Substitutions in a minibinder against Crenobacter OsmC

The target, osmotically inducible protein OsmC from Crenobacter, possibly a single domain of it: MIVATPEPGGWRTRLDNGRDTARADTGPGGEGFSPHELLEAALASCMSMTVRMVAERRGIALADVTVRVWLDRCHPGAPVYDYEVALSGALSAIERRVLLAAAARCPVRRTLDATATFREHDAGPG

The starting design, an 84-residue minibinder: NRYDFSPEERAEVVDAIREAAREYLGEDRADEIVDDAIENDVDFLELLNRIAEEAGSEEAAEAAFDAAEDKLDKFGYFDVDPFQ

A model of the two together, with the target as the first chain:
């Protein structure tokens, strides 16, 4: 669970999951990730971790992975997540194909590709 | 690194690989490589490596992977759970 609370002044927002904190803010020039950058970060980190975990489980000698994600919202109701996966190491062509396939199947991508339901809960007084 | 497939799931994956490998190696040679891999419980990546070596190109192994990719996914080959 994430709890979001305002920081004093401006639009900076503390995000707390009970273990760690992060900072959100408005758009470019803010002091933190924008809300849409947090969507990009969720996908990028998921792909990166998934690639590394599949490489370990399948004995693929992956030296490094870099994932770039950018969310295109030019068409409302039809967002596009563009991404690049850069792999380094002594990888065969088939090993590269396996790791790219793993990235494309990361759990967050599947979550973002699903239809969501939004349910409001009453927080009550206080 | 255990295969996470049942014998039935493994058979489905291997059958897809066999069909793709036949297009590059011909039926007799593809079947020989795949049947040996079944008999000796050869790892999926090693099977693909053997197909590439026999064909003399990575293209054959990539085609075999492409043919099996959706079954691999369905049977949990790419499943990792870093996110609870």
């Amino acid at each position: 669970m994430i709890v979001a609370t305002p920081e004093p002044g401006g639009w900076r927002t503390r995000l707390d999951n009970g273990r760690d904190t992060a900072r959100a803010d408005t758009g470019p020039g803010g002091e933190g990730f924008s809300p849409h950058e947090l969507l990009e970060a969720a996908l990028a980190s998921c792909m990166s971790m998934t690639v590394r975990m599949v490489a370990e489980r399948r004995g693929i000698a992956l030296a490094d992975v870099t994932v770039r994600v950018w969310l295109d919202r030019c068409h409302p109701g039809a967002p596009v997540y563009d991404y690049e996966v850069a792999l380094s190491g002594a990888l065969s062509a088939i090993e590269r194909r396996v790791l790219l396939a793993a990235a494309a199947r990361c759990p967050v991508r599947r979550t973002l590709d699903a239809t969501a339901t939004f349910r409001e809960h009453d927080a009550g007084p206080g | 690194n255990r295969y996470d497939f049942s014998p039935e799931e493994r058979a489905e994956v291997v059958d897809a690989i066999r069909e793709a490998a036949r297009e590059y190696l011909g039926e007799d040679r593809a079947d020989e490589i795949v049947d040996d891999a079944i008999e000796n419980d050869v790892d999926f990546l090693e099977l693909l490596n053997r197909i590439a070596e026999e064909a003399g190109s990575e293209e054959a192994a990539e085609a075999a992977f492409d043919a099996a990719e959706d079954k691999l996914d369905k049977f949990g080959y790419f499943d990792v759970d870093p996110f609870q």

The site on the target is mostly helical. One stretch carries Cys46, Met49, Thr50, Met53, Val54, Arg57 and Arg58, with Ile60 in the loop beyond. Another runs from Ser92, also in a loop, through Ala93, Ile94, Arg97, Val98, Ala101, Ala102, Arg105, Pro107 and Arg110. The surface is thus largely nonpolar, interspersed with positively charged arginines.

The starting binder meets it with its third and fourth helices and its terminal loops. All structures and binding effects described here are computed predictions, however plausible, and none has been measured. Each mutant is made from the running best and compared with it.

The first mutant combines Glu58Asp, Glu69Tyr, Val80Ile and Pro82Ile, and it ranks far lower than the start. In the starting binder, Glu58 rests on the target's Ala93, Glu69 forms a salt bridge with Arg105, Val80 sits against Thr50, Met53 and Val54, and Pro82 grazes Met53. The mutant cannot be placed reliably, so there are no new contacts to inspect. Lost charge, added bulk and a more flexible tail are all possible causes, and none can be singled out.

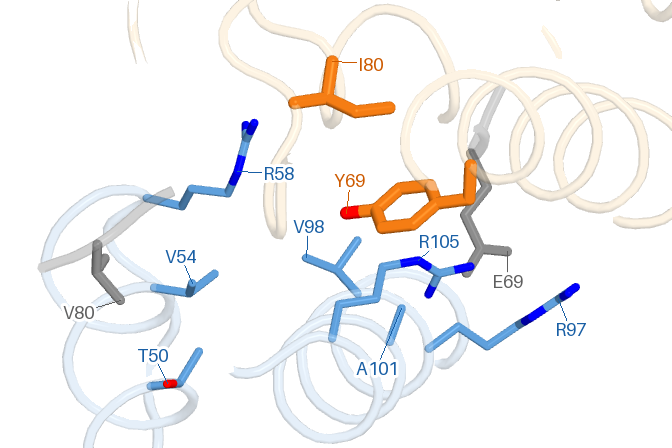
Glu69Tyr and Val80Ile near the target's Val54 and Arg105, with old side chains in gray, new ones in orange and target residues in blue. Only one of the repeated predictions is pictured each time, with dashes for its possible hydrogen bonds; the discussion ignores those that don't recur across predictions.

Arg2Asp is expected to enhance affinity. The binder's Arg2 only brushed the target's Arg58, a meeting of like charges. Aspartate forms a salt bridge there instead, and the binder's Asn1 gains a backbone hydrogen bond with the same arginine. Exchanging a repulsive charge for an attractive one is the likely benefit. This mutant becomes the running best.

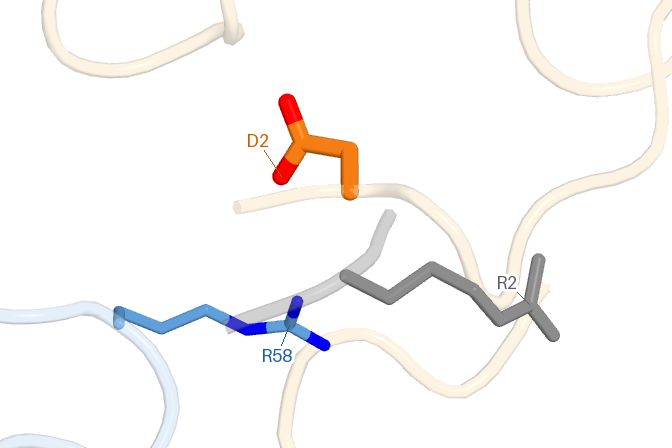
Arg2Asp beside the target's Arg58, with the old binder overlaid on the new pose.

Phe78Val is strongly disfavored by the calculation. The binder's Phe78, in the C-terminal loop, lies against the target's Ala101, Ala102 and Arg105, and with valine no dependable binding arrangement emerges. Alanines leave room on a helix surface for a broad ring, which a short, branched side chain probably cannot fill. Phenylalanine stays.

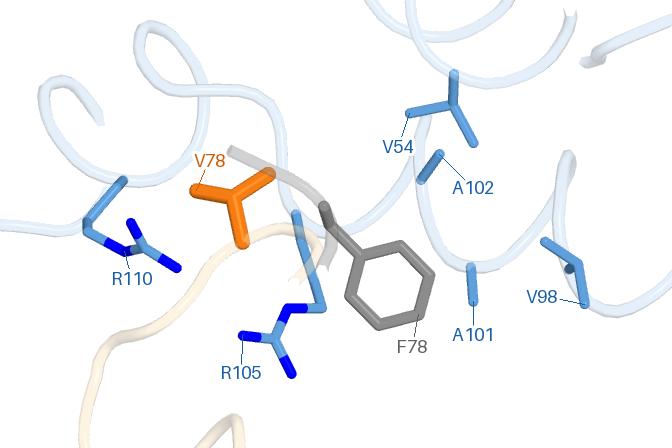
Phe78Val with the target's Ala101, Ala102 and Arg105.

The mutant carrying Glu58Leu, Ala61Tyr, Tyr77Glu and Phe83Met is predicted to bind much more weakly. Beforehand, the binder's Glu58 contacts the target's Ala93, Ala61 just reaches Ile94, Tyr77 leans on Arg58 and makes a backbone hydrogen bond with it, and Phe83 covers Cys46 and Pro107. Afterwards the binder's position is too uncertain to interpret. Both the helix and the loop have changed, so the loss cannot be assigned, and all four substitutions are dropped.

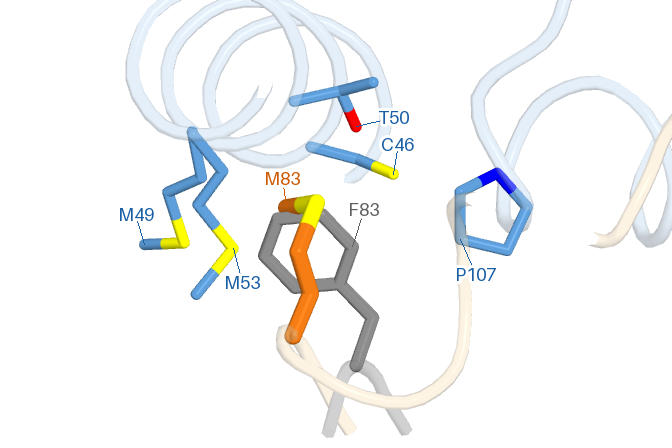
Phe83Met near the target's Cys46, Met53 and Pro107.

Glu69Leu leaves predicted affinity about the same. Leucine, on the binder's fourth helix, gives up the salt bridge with the target's Arg105 but still lies along that side chain, while the binder's Glu62 gains contact with Arg97. The bridge appears dispensable, perhaps because the binder's Asp70 and Asp73 are also placed to pair with Arg105. The running best keeps Glu69.

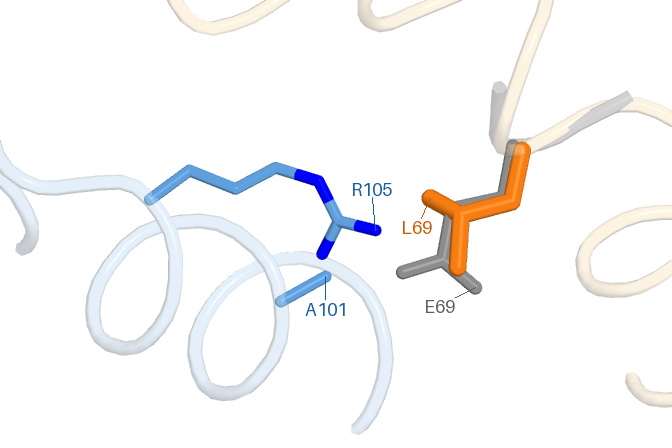
Glu69Leu next to the target's Ala101 and Arg105.

With Glu62Leu, the binder is predicted to bind more tightly. The glutamate, also on the fourth helix, formed a salt bridge with the target's Arg97, whereas leucine nestles against both Ile94 and Arg97. The backbone hydrogen bond from the binder's Asn1 to the target's Arg58 disappears. Covering nonpolar surface seems to be worth more here than an exposed ion pair, which must compete with water. The running best now carries Arg2Asp and Glu62Leu.

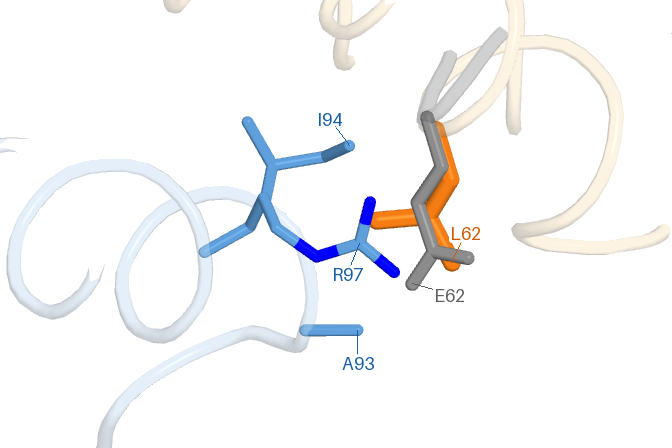
Glu62Leu against the target's Ala93, Ile94 and Arg97.

Phe78Leu is expected to reduce affinity sharply. Where the ring sat firmly on the target's Ala101, Ala102 and Arg105, leucine only skims these residues and nearby Thr50, Val54 and Val98. The binder's Asp2 and Asp4 also lose their salt bridges with the target's Arg58, although its Glu69 gains one with Arg97. Together with the valine result, this suggests that hydrophobicity is not enough and that the ring's size and flat shape matter.

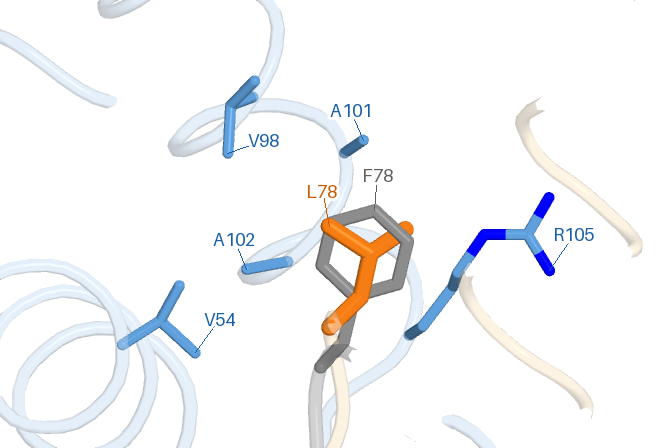
Phe78Leu among the target's Val54, Val98, Ala101, Ala102 and Arg105.

Phe83Val ranks level with the running best and is not adopted. The binder's Phe83, which now lies on the target's Met49 and Met53, gives way to a valine that contacts Cys46 and Pro107. The end of the tail apparently has a choice of nonpolar resting places, so the same exchange that is costly at position 78 is tolerated here.

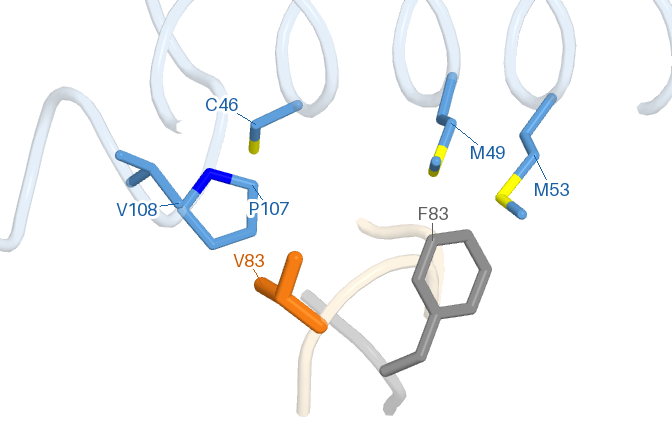
Phe83Val near the target's Cys46, Met49, Met53 and Pro107.

The calculation heavily disfavors Phe78Thr. The ring's contacts with the target's Ala101, Ala102 and Arg105 are replaced by no trustworthy pose. Threonine is about as small as valine and adds a hydroxyl that would be costly to bury, which fits the inference that this spot needs a large nonpolar face.

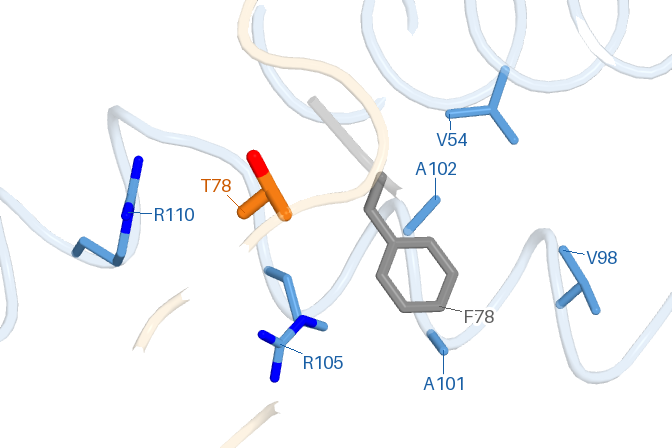
Phe78Thr with the target's Val98, Ala101, Ala102 and Arg105.

Tyr77Pro ranks far lower. The binder's Tyr77 had both side-chain contact and a backbone hydrogen bond with the target's Arg58, but proline only lightly touches Arg105 and Arg110, and the whole binder shifts. Its Asp2 and Asp4 lose their salt bridges to the Arg57 and Arg58 pair. New contacts, from the binder's Asp43 and Phe44 to Arg58 and from its Leu45 to Glu95, do not compensate. Proline removes the aromatic ring and restricts the backbone, and either could unseat the loop.

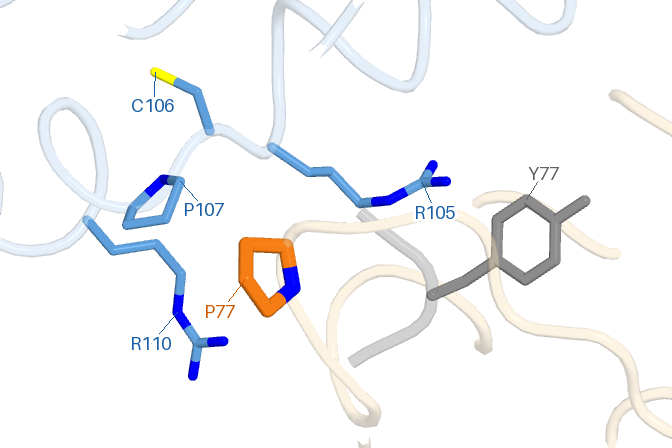
Tyr77Pro near the target's Arg105 and Arg110, with the old binder overlaid on the new pose.

Phe83Trp makes no appreciable difference to predicted affinity. The larger ring settles on the target's Pro107 in place of Met49 and Met53. With valine, phenylalanine and tryptophan performing alike, this position seems indifferent to size among the nonpolar residues tried alone. Phe83 is retained.

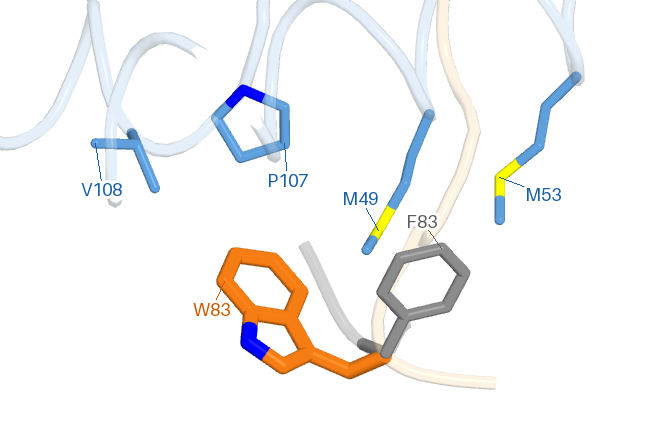
Phe83Trp near the target's Met49, Met53 and Pro107.

For Tyr77Trp, the ranking is essentially unchanged. Tryptophan preserves the backbone hydrogen bond and side-chain contact with the target's Arg58 and also reaches Val98, while the binder's Asp4 loses its bridge to Arg58. Either aromatic ring suits an arginine neighbor, and the gain and loss may cancel. The running best keeps tyrosine.

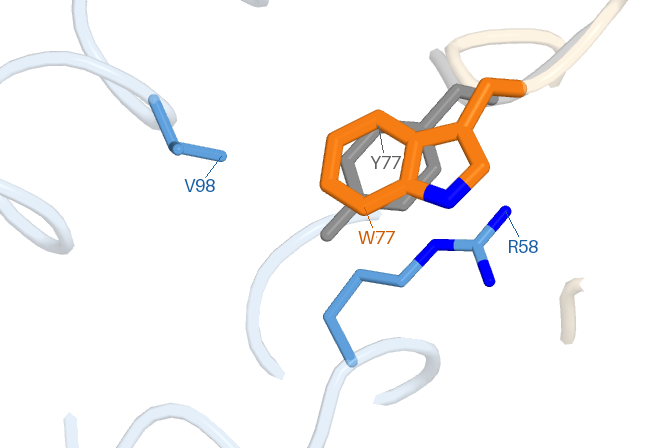
Tyr77Trp with the target's Arg58 and Val98.

Together, Glu69Arg, Tyr77Phe, Phe78Tyr and Gln84His are expected to reduce affinity greatly. The binder's aromatics stay engaged: Phe77 keeps its hold on the target's Arg58 and adds Val98, and Tyr78 adds Val54 and Val98 to the old contacts. However, Arg69 loses the bridge to Arg105 and hardly reaches Ala101, His84 leaves Pro107, and Asp2 and Asp4 let go of Arg58. A positive charge facing the target's arginines is a plausible liability, as is a buried hydroxyl at position 78, but neither is tested alone.

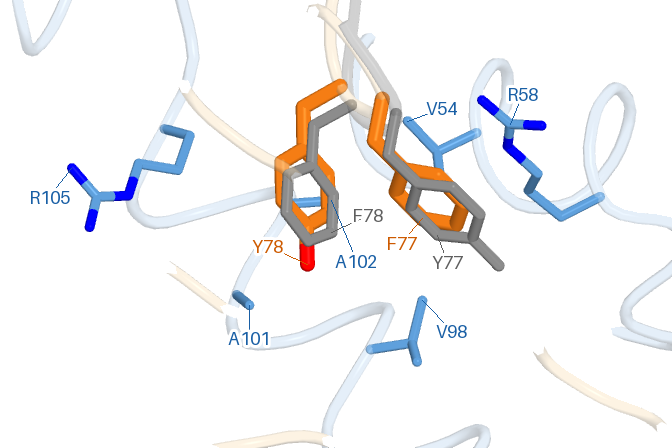
Phe78Tyr and Tyr77Phe among the target's Arg58, Val98, Ala101 and Arg105.

Tyr77Leu is predicted to bind far more weakly. Leucine still touches the target's Arg58, but the backbone hydrogen bond is gone. The binder's Glu69 gains a bridge to Arg97, and its Asp4 loses the one to Arg58. That loss also occurs harmlessly with tryptophan, so the missing ring and hydrogen bond are the likelier explanation.

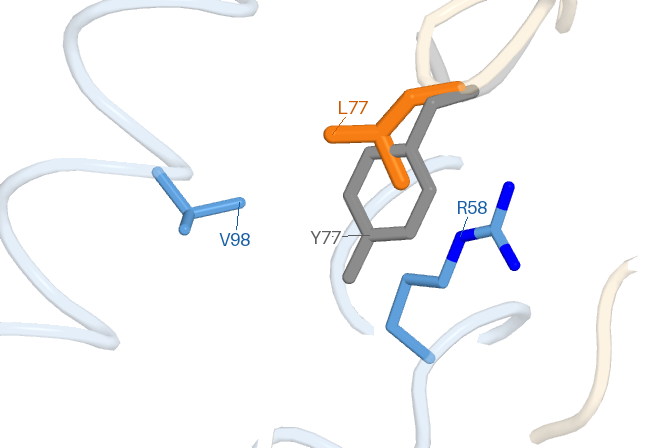
Tyr77Leu with the target's Arg58 and Val98.

Tyr77Glu, now on its own, ranks much lower. Glutamate forms a salt bridge with the target's Arg58, and the backbone hydrogen bond moves to Arg57. The binder's Asp4 loses both arginines, while its Phe44 gains contact with Arg58 and its Glu69 pairs with Arg97. The new acid may simply compete with an existing one. Complementary charge does not seem to replace an aromatic ring here.

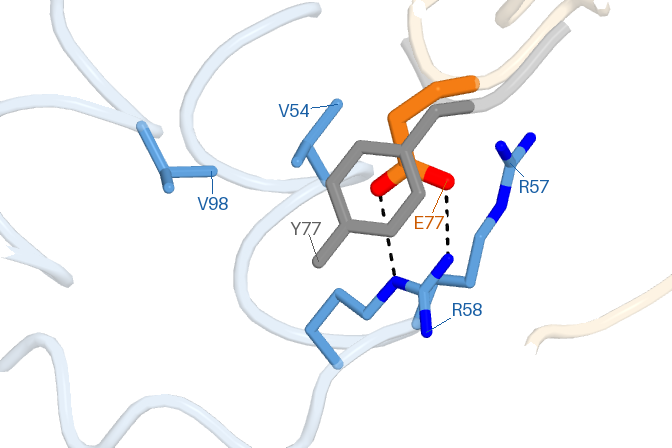
Tyr77Glu near the target's Arg57 and Arg58.

The combination of Asp66Trp, Asp79Gln, Phe83Trp and Gln84Tyr is strongly disfavored by the calculation. The binder's Trp66 trades a salt bridge with the target's Arg97 for contact with Ala101 and Arg105, and Trp83 spreads over Cys46, Thr50, Met53 and Pro107. Gln79 loses the backbone hydrogen bond with Arg57, Tyr84 leaves Pro107, and Asp2 and Asp4 lose their bridges. Since Phe83Trp alone is neutral, the cost probably involves the other substitutions, perhaps through the removal of acidic side chains.

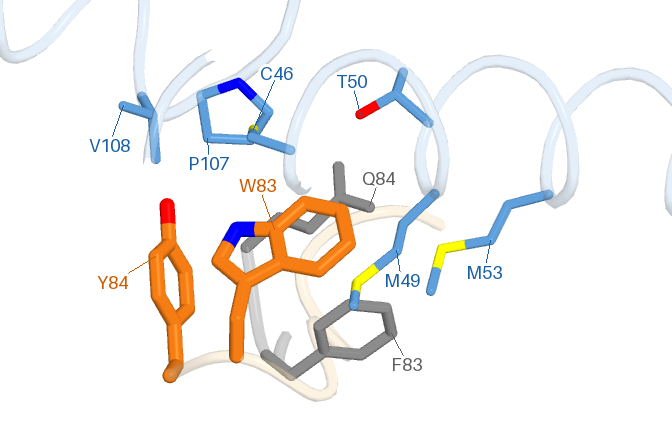
Phe83Trp and Gln84Tyr near the target's Cys46, Thr50, Met53 and Pro107.

The mutant with Tyr3Asp, Asp4Asn, Tyr77Trp and Asp81Pro is expected to enhance affinity. The binder's Tyr3 had no stable contact, but Asp3 pairs with the target's Arg58, while Asn4 gives up the old bridges and only brushes Arg57. Trp77 again holds Arg58 and reaches Val98, and Pro81 loses a faint contact with Met53. Elsewhere, the binder's Phe65 gains contact with Ile94 and its Glu69 with Arg97, while its Ala61 leaves Ile94 and its Val80 leaves Val54. Tyr77Trp alone is neutral, so the gain may come from the relocated charge, a stiffer tail or the combination. All four substitutions are kept.

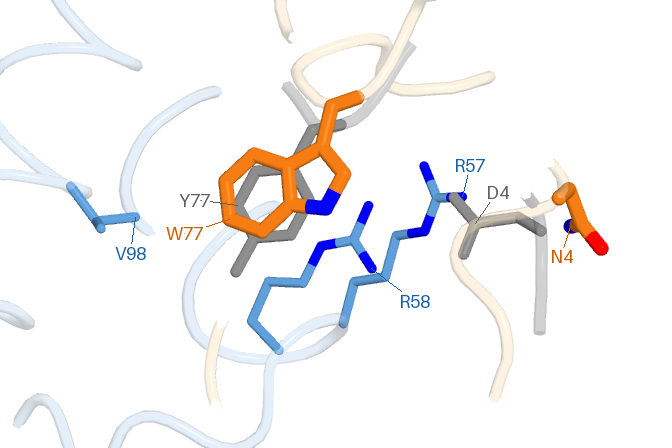
Tyr77Trp and Asp4Asn with the target's Arg57, Arg58 and Val98.

That mutant is the best overall, ranking far higher than the start with a confidently predicted interface. It carries Arg2Asp, Tyr3Asp, Asp4Asn, Glu62Leu, Tyr77Trp and Asp81Pro.

Its sequence: NDDNFSPEERAEVVDAIREAAREYLGEDRADEIVDDAIENDVDFLELLNRIAEEAGSEEAALAAFDAAEDKLDKFGWFDVPPFQ

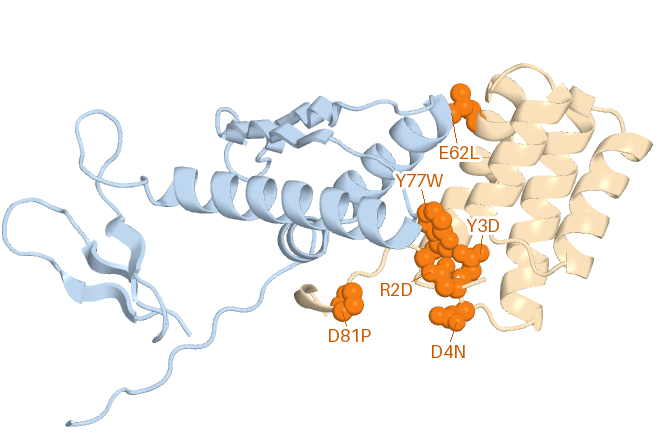
The final complex, with the target in pale blue, the binder in pale orange and side chains that differ from the start as orange spheres.

The predictions favor a binder with an aromatic pair in its C-terminal loop: phenylalanine at position 78 over the target's Ala101, Ala102 and Arg105, and tyrosine or tryptophan at position 77 against Arg58. They favor leucine at position 62, joining the binder's Leu48 and Phe65 around the target's Ile94, and acidic residues at the N-terminus facing Arg57 and Arg58. The binder's Asp66, Glu69, Asp70 and Asp73 meet the target's Arg97, Arg105 and Arg110, although only Glu69 is tested alone, and it can be leucine. Position 83 accepts small or large nonpolar side chains. The calculations argue against smaller, nonaromatic residues at position 77 or 78, even an acid that makes a salt bridge, and against a positive charge at position 2 beside the target's Arg58.